Q: The target is the molybdopterin molybdenumtransferase MoeA from a Planctomycetales bacterium.

Target: MTHDQAKRLFRKAVECLVDEGGPVKERLLIAYASQLSRIAPSELPPKMVSGFDGFQVKLGQDEVVGDRGNAAAEIAKMSDAEASDIARAVFAMFCDLHDIE

Starting binder: MEEILRRLREYFEKILNGGYSEEVAKKIIDLFRELFREMGDEEGQELIERFAEKYKEYSPEEFRRFVGRFAGFVRDADLLLRALRHYLRSIAD

Folding the sequences together gives this model.
């Protein structure tokens, strides 16, 4: 199991967080909408799935309904500190995924 | 610019409420073209033309998921353009 797609998407998400300017909440939303929302849990190592699923539920991704994404609304409710914590969690998952390879 | 966003909100709602049609999808793509052109985003203009051929392969459900990713952005043209460019660049690879 290579996890190549998940590794690529996490890398691009970290790039959004680093390369884009502006408030951390906006950068997190860009990273989520464009990259992280494309990661299927089946593309992750089993030990990472629970943490990633909790992350997705928090951001309001609803694959069953398939409506509008809730990420914008959920991130808007956050403090900058909360959004920074999530951004650090994204980076930690990126590092963990690369270490597994 | 506000008119582009207003139309995008209207068409996004149609897709998200189960009103998929190829005509609505095409109008969304056309509005993305206008957005990139109005903002002077040359990379975005190239990326959206590639996507204009690729999105035709999407099922209605896939297109709805695509639209859903950006539903929260349709009140901020700069934020929408930045997120859309990253998405389109990512799928072009």
């Amino acid at each position: 199991m290579t996890h190549d797609q998940a590794k690529r998407l996490f890398r691009k998400a970290v790039e959004c967080l680093v390369d884009e300017g502006g408030p951390v909440k906006e950068r997190l939303l860009i990273a989520y909408a464009s990259q992280l929302s494309r990661i299927a849990p089946s593309e992750l190592p089993p030990k990472m799935v629970s943490g990633f699923d909790g992350f997705q539920v928090k951001l309001g991704q609803d694959e069953v309904v398939g409506d509008r994404g809730n990420a914008a609304a959920e991130i808007a409710k956050m403090s900058d500190a909360e959004a920074s914590d999530i951004a650090r969690a994204v980076f930690a998952m990126f590092c963990d995924l690369h270490d597994i390879e | 610019m506000e008119e582009i966003l207003r139309r995008l909100r209207e068409y996004f709602e149609k897709i998200l409420n189960g009103g998929y049609s190829e005509e609505v999808a095409k109008k969304i793509i056309d509005l993305f073209r206008e957005l990139f052109r109005e903002m002077g985003d040359e990379e975005g203009q190239e990326l959206i033309e590639r996507f204009a051929e690729k999105y035709k392969e999407y099922s209605p459900e896939e297109f709805r998921r695509f639209v859903g990713r950006f539903a929260g952005f349709v009140r901020d043209a700069d934020l929408l353009l930045r997120a859309l460019r990253h998405y389109l660049r990512s799928i072009a690879d």

All structures and outcomes here are computed predictions, unconfirmed by experiment.

True or false: Y to N at position 87 of the binder strengthens binding.

A: False; predicted binding gets far weaker. In helix 5, binder Y87 rests against target S34 and R38, and with asparagine the binder cannot be placed reliably. The small amide probably cannot replace the ring's broad surface.

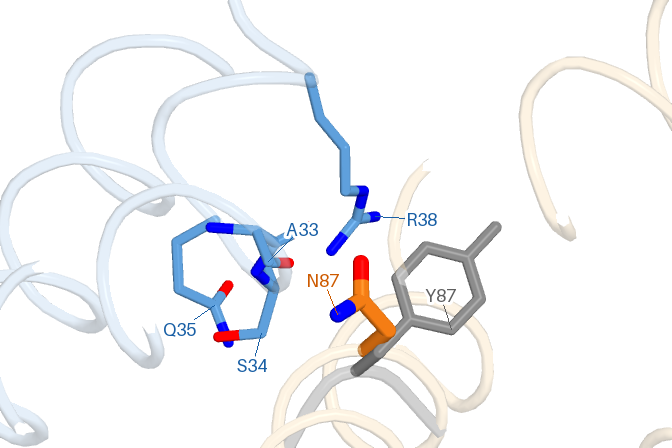
Y to N at position 87, overlaid on the earlier pose, with the old side chain gray, the new one orange and target A33, S34, Q35 and R38 blue. Only one of the repeated predictions is pictured each time, with dashes for its possible hydrogen bonds; the text goes by what most predictions agree on, which may be fewer bonds.

Q: Say we introduce M to P at position 1. Gain, loss or no real change?

A: A predicted gain, so this becomes the template, the design that further mutations build on. Neither residue holds a target contact. Binder D76 no longer sits near the like-charged target E26, though any link to the proline is unclear.

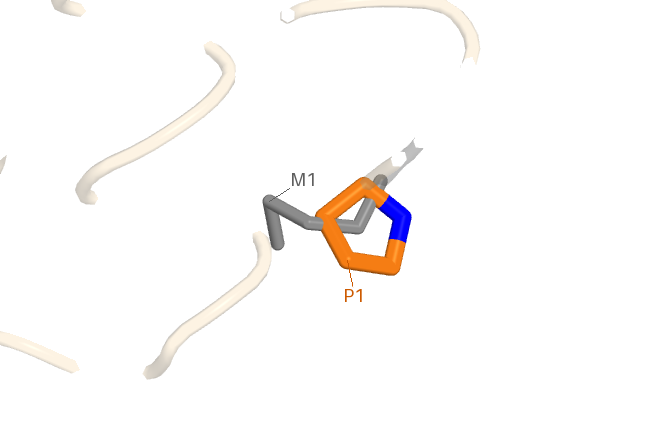
M to P at position 1, with no target residue close enough to draw.

Q: Would you expect K to I at position 54, with I to V at position 91, to help engagement?

A: Yes, it is predicted to help, and both join the template. Position 54, in helix 3, has no lasting target contact, while either residue at 91 only grazes target R38. Elsewhere, binder L16 gains a backbone hydrogen bond to target R68, and binder R69 settles against target S37. Neither mutation can be credited alone.

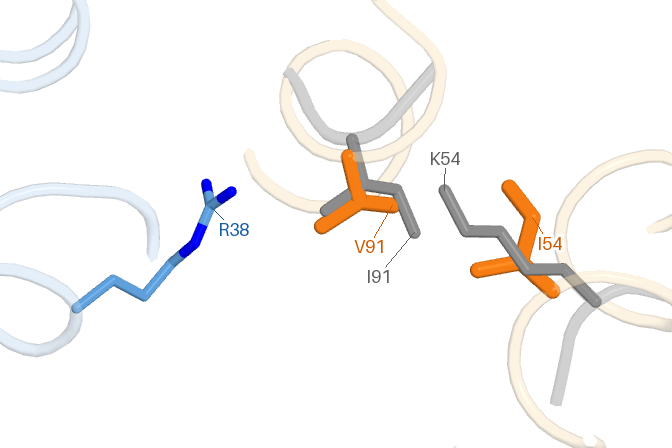
I to V at position 91 and K to I at position 54, with target R38.

Q: Does A to F at position 83 make the design bind less or more avidly than the template?

A: Far less avidly, by prediction. Binder A83, in helix 5, lies against target I30, and phenylalanine leaves no dependable binding arrangement. The space likely fits a methyl group but not a ring.

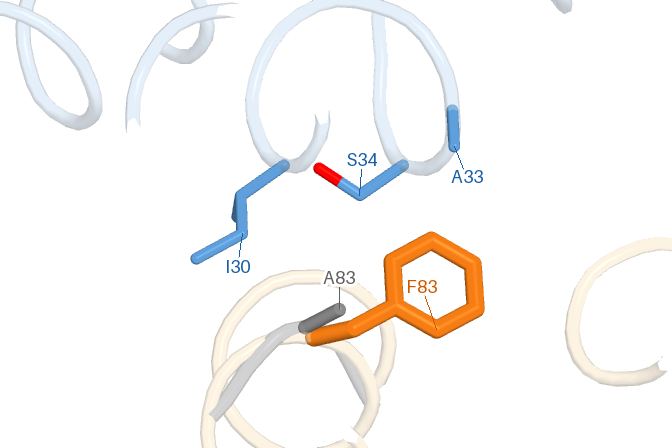
A to F at position 83, with target I30, A33 and S34.

Q: Is H to F at position 86 an improvement?

A: No, a large predicted regression. Binder H86 touches target C16, E20 and I30, and hydrogen-bonds to E20 and, through its backbone, to Q35. The variant's placement is uncertain. Phenylalanine keeps a ring but lacks histidine's nitrogens, suggesting that polarity matters here.

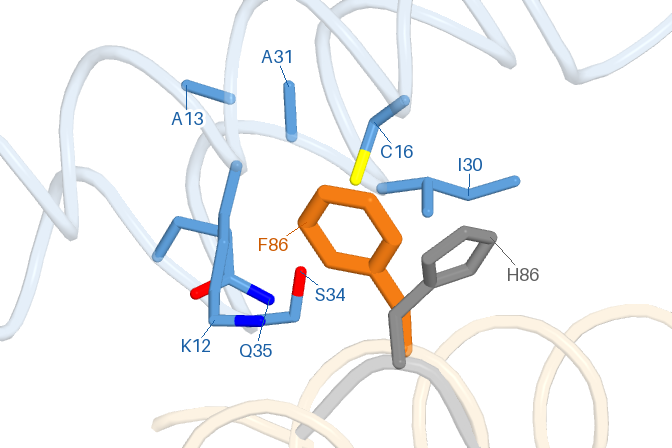
H to F at position 86, overlaid on the earlier pose, with target residues including C16, I30 and Q35.

Q: Where does R to G at position 69, with R to N at position 82, stand relative to the template?

A: Far behind in predicted binding. Binder R69, in helix 4, contacts target S37 and R38, whereas glycine just brushes A33. Binder R82 forms salt bridges with target E20 and E26; asparagine manages a hydrogen bond to E20 and contact with I30. Either mutation could be responsible.

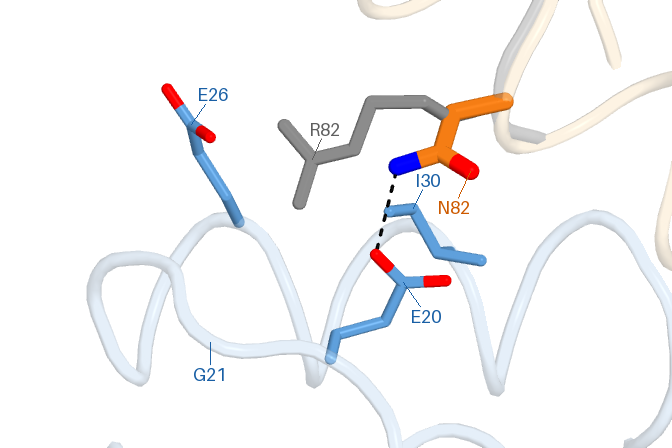
R to N at position 82, with target E20, G21, E26 and I30.

Q: True or false: L to I at position 16 strengthens binding.

A: False; modelled binding is much weaker. Binder position 16, in helix 1, trades its backbone hydrogen bond to target R68 for contact with target V65. Branching nearer the backbone may change how the helix meets this target loop.

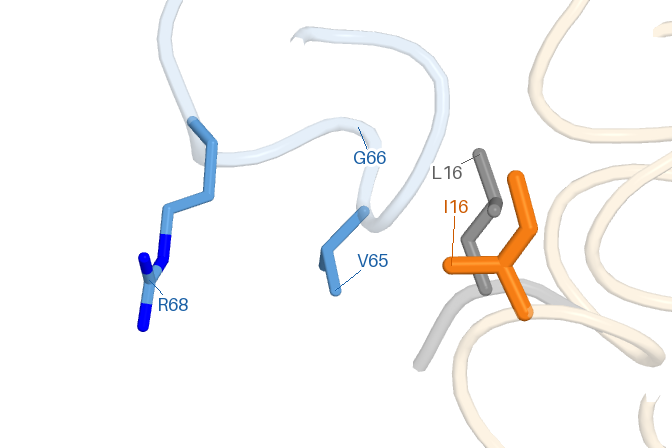
L to I at position 16, with target V65, G66 and R68.

Q: Say we combine L to M at position 16 with F to M at position 70. Gain, loss or no real change?

A: A predicted loss. Binder M16 lies against target D67 instead of bonding to R68, while position 70 still only skims target A33. Other losses include binder N17's hydrogen bond to target R68 and binder A83's contact with target I30, which binder F73 now touches. This step cannot separate the two mutations.

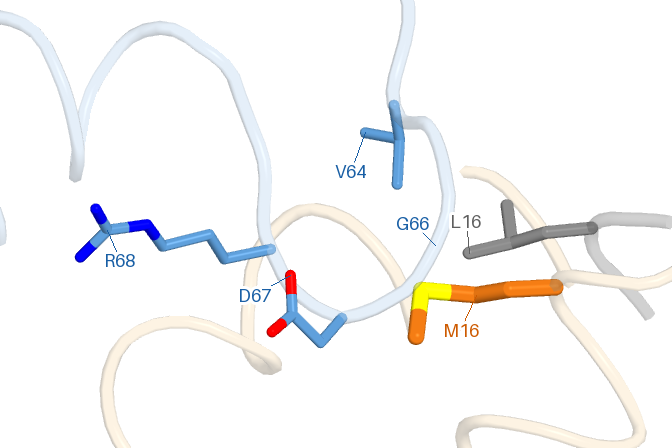
L to M at position 16, with target V64, G66, D67 and R68.

Q: Would you expect L to E at position 16 to help engagement?

A: No, it is predicted to hinder it. Glutamate forms a salt bridge with target R68, but the hydrogen bonds to that arginine from binder N17 and the position 16 backbone disappear, as does binder R69's packing against target S37. The new charge pair apparently does not repay those losses.

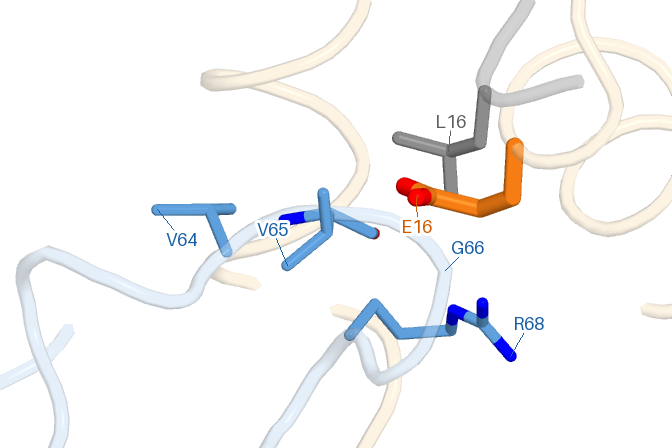
L to E at position 16, with target V64, V65, G66 and R68.

Q: With L to Y at position 16, is binding less or more avid?

A: About equally avid in the prediction, so the template keeps leucine. Tyrosine lies against target R68, perhaps offsetting the lost backbone hydrogen bond, since aromatic rings pair well with arginine.

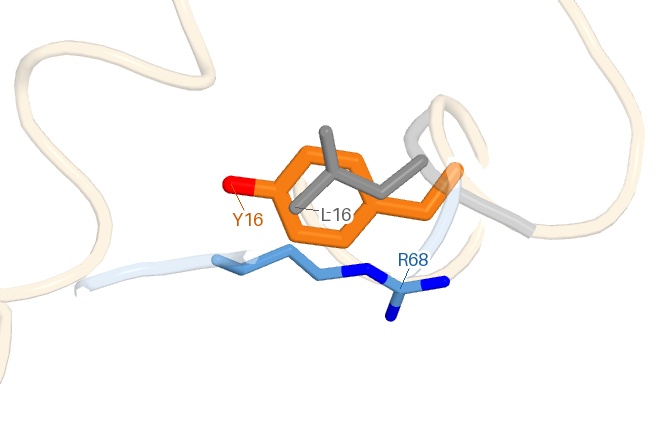
L to Y at position 16, with target R68.

Q: Does D to H at position 93 improve binding?

A: No, it is a large computed regression. Binder D93, at the chain's end, forms salt bridges with target R8 and K12, while histidine finds no stable partner. This basic patch seems to need a negative charge opposite it.

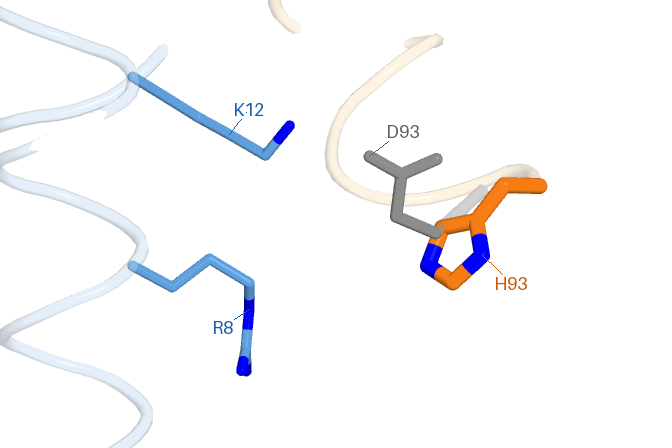
D to H at position 93, with target R8 and K12.

Q: Where does R to T at position 82 stand against the template?

A: Far behind, as modelled. Threonine still touches target I30 but loses the salt bridges to E20 and E26 and the hydrogen bond to G21's backbone. Bonds to target R68 also vanish elsewhere. This step isolates binder R82, whose length and positive charge appear to suit the acidic patch.

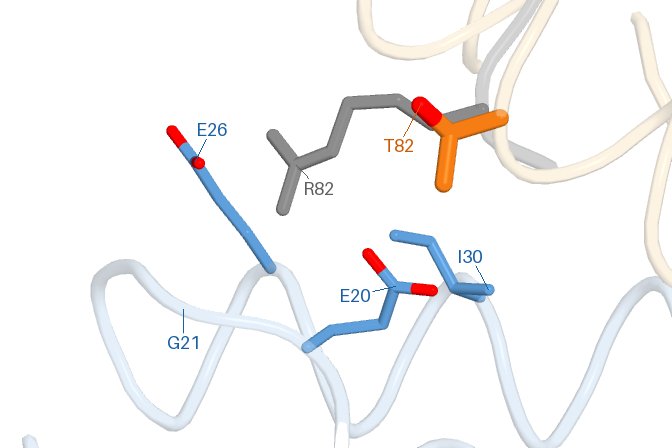
R to T at position 82, with target E20, G21, E26 and I30.

Q: True or false: R to S at position 69, with S to K at position 90, strengthens binding.

A: False; expected binding falls sharply, and no reliable complex emerges. In the template, binder R69 hydrogen-bonds to target S37, while binder S90, in helix 5, bonds to target Q35 and R38. Both sites change together, so the blame cannot be divided.

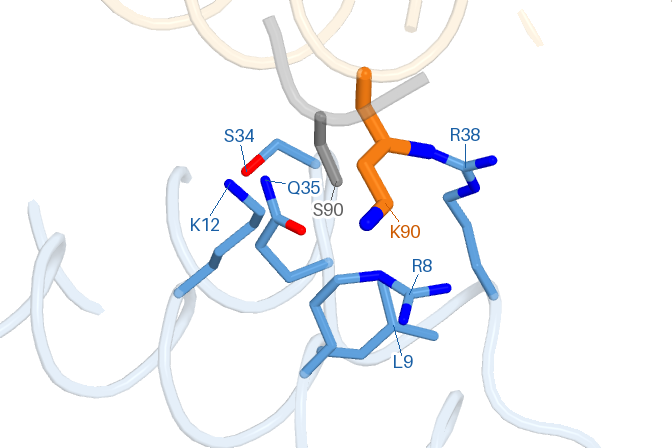
S to K at position 90, with target residues including R8, K12, Q35 and R38.

Q: Say we pair L to K at position 79 with H to N at position 86. Gain, loss or no real change?

A: A large predicted loss, with the binder's position left uncertain. Binder L79 sits against target E26 and I30, and binder H86 also covers I30. Adding a charge and removing a ring may both spoil that packing, though neither is isolated.

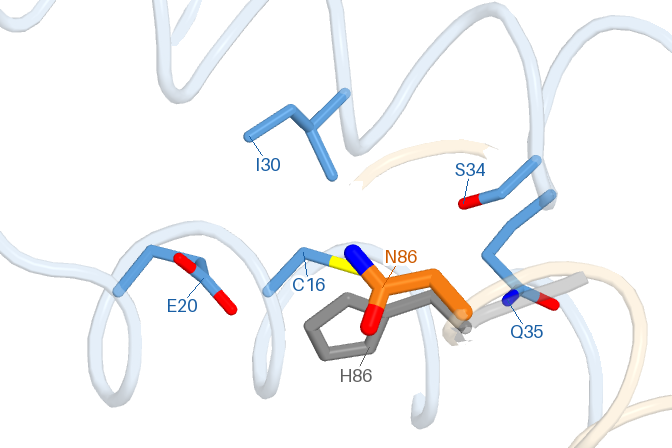
H to N at position 86, overlaid on the earlier pose, with target C16, E20, I30, S34 and Q35.

Q: Would you expect F to M at position 73 to help engagement?

A: Yes, predicted binding improves, and the mutation enters the template. Binder F73, in a loop, contacts target L29 and A33; methionine keeps only L29. Binder S90 gains a hydrogen bond to target R8, although binder L16 loses its bond to target R68 and binder D76 again nears target E26. A flexible side chain may let the binder settle differently, but these mixed contacts do not clearly explain the gain.

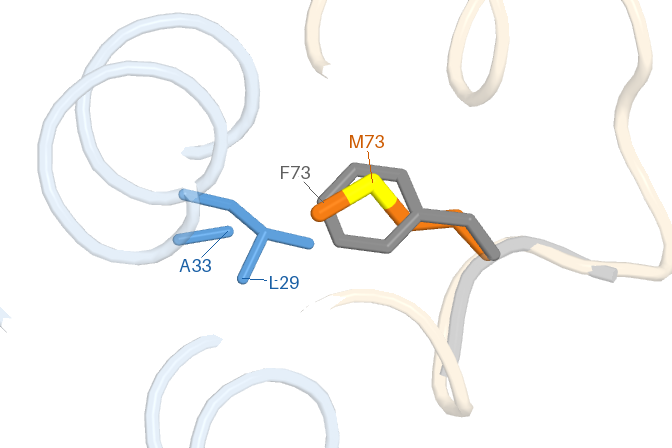
F to M at position 73, with target L29 and A33.

Q: Does S to K at position 90 alone give less or more avid binding than this template?

A: Far less avid, by prediction. Binder S90 hydrogen-bonds to target R8, Q35 and R38 and touches K12, whereas the lysine variant has no trustworthy placement. A long, positive side chain probably crowds this site and repels its basic residues.

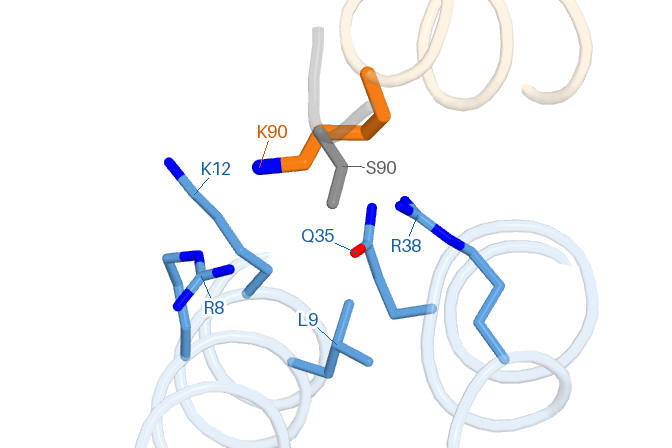
S to K at position 90, with target R8, L9, K12, Q35 and R38.

Q: Which design comes out best overall?

A: The one carrying M to P at position 1, K to I at position 54, F to M at position 73 and I to V at position 91. Its predicted binding is far better than the starting binder's, and its interface is modelled with confidence.

Final binder: PEEILRRLREYFEKILNGGYSEEVAKKIIDLFRELFREMGDEEGQELIERFAEIYKEYSPEEFRRFVGRFAGMVRDADLLLRALRHYLRSVAD

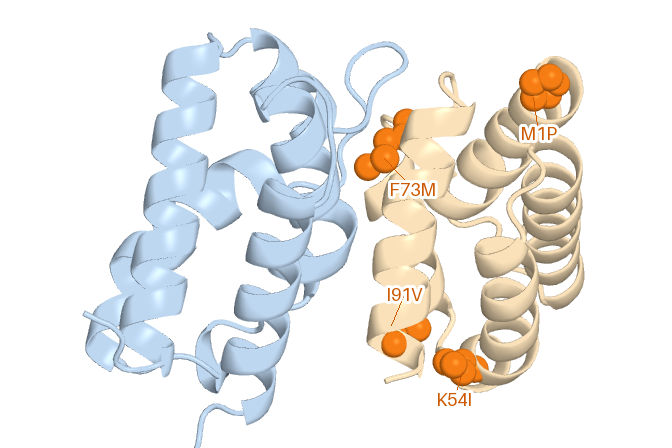
The final complex, with the target pale blue, the binder pale orange and side chains that differ from the start as orange spheres.

Q: What does this target want from a binder?

A: The predictions favor preserving binder helix 5 and the tail beyond it. That means a long, positive R82 for target E20 and E26, an acidic D93 for target K12, and a small, polar S90 among target R8, Q35 and R38. Around target I30, they favor the binder's nonpolar L79, small A83 and hydrogen-bonding H86, with aromatic Y87 against target S34 and R38.

Outside that helix, methionine is preferred to phenylalanine at binder position 73. Binder R69 stays against target S37, though it is never mutated alone, and position 16 accepts leucine or tyrosine but fares worse with isoleucine or glutamate. The predicted gains come from the interface's edge or beyond it. At its center, the predictions favor avoiding bulk at 83, lysine at 90, phenylalanine at 86, loss of the ring at 87, and loss of charge at 82 or 93.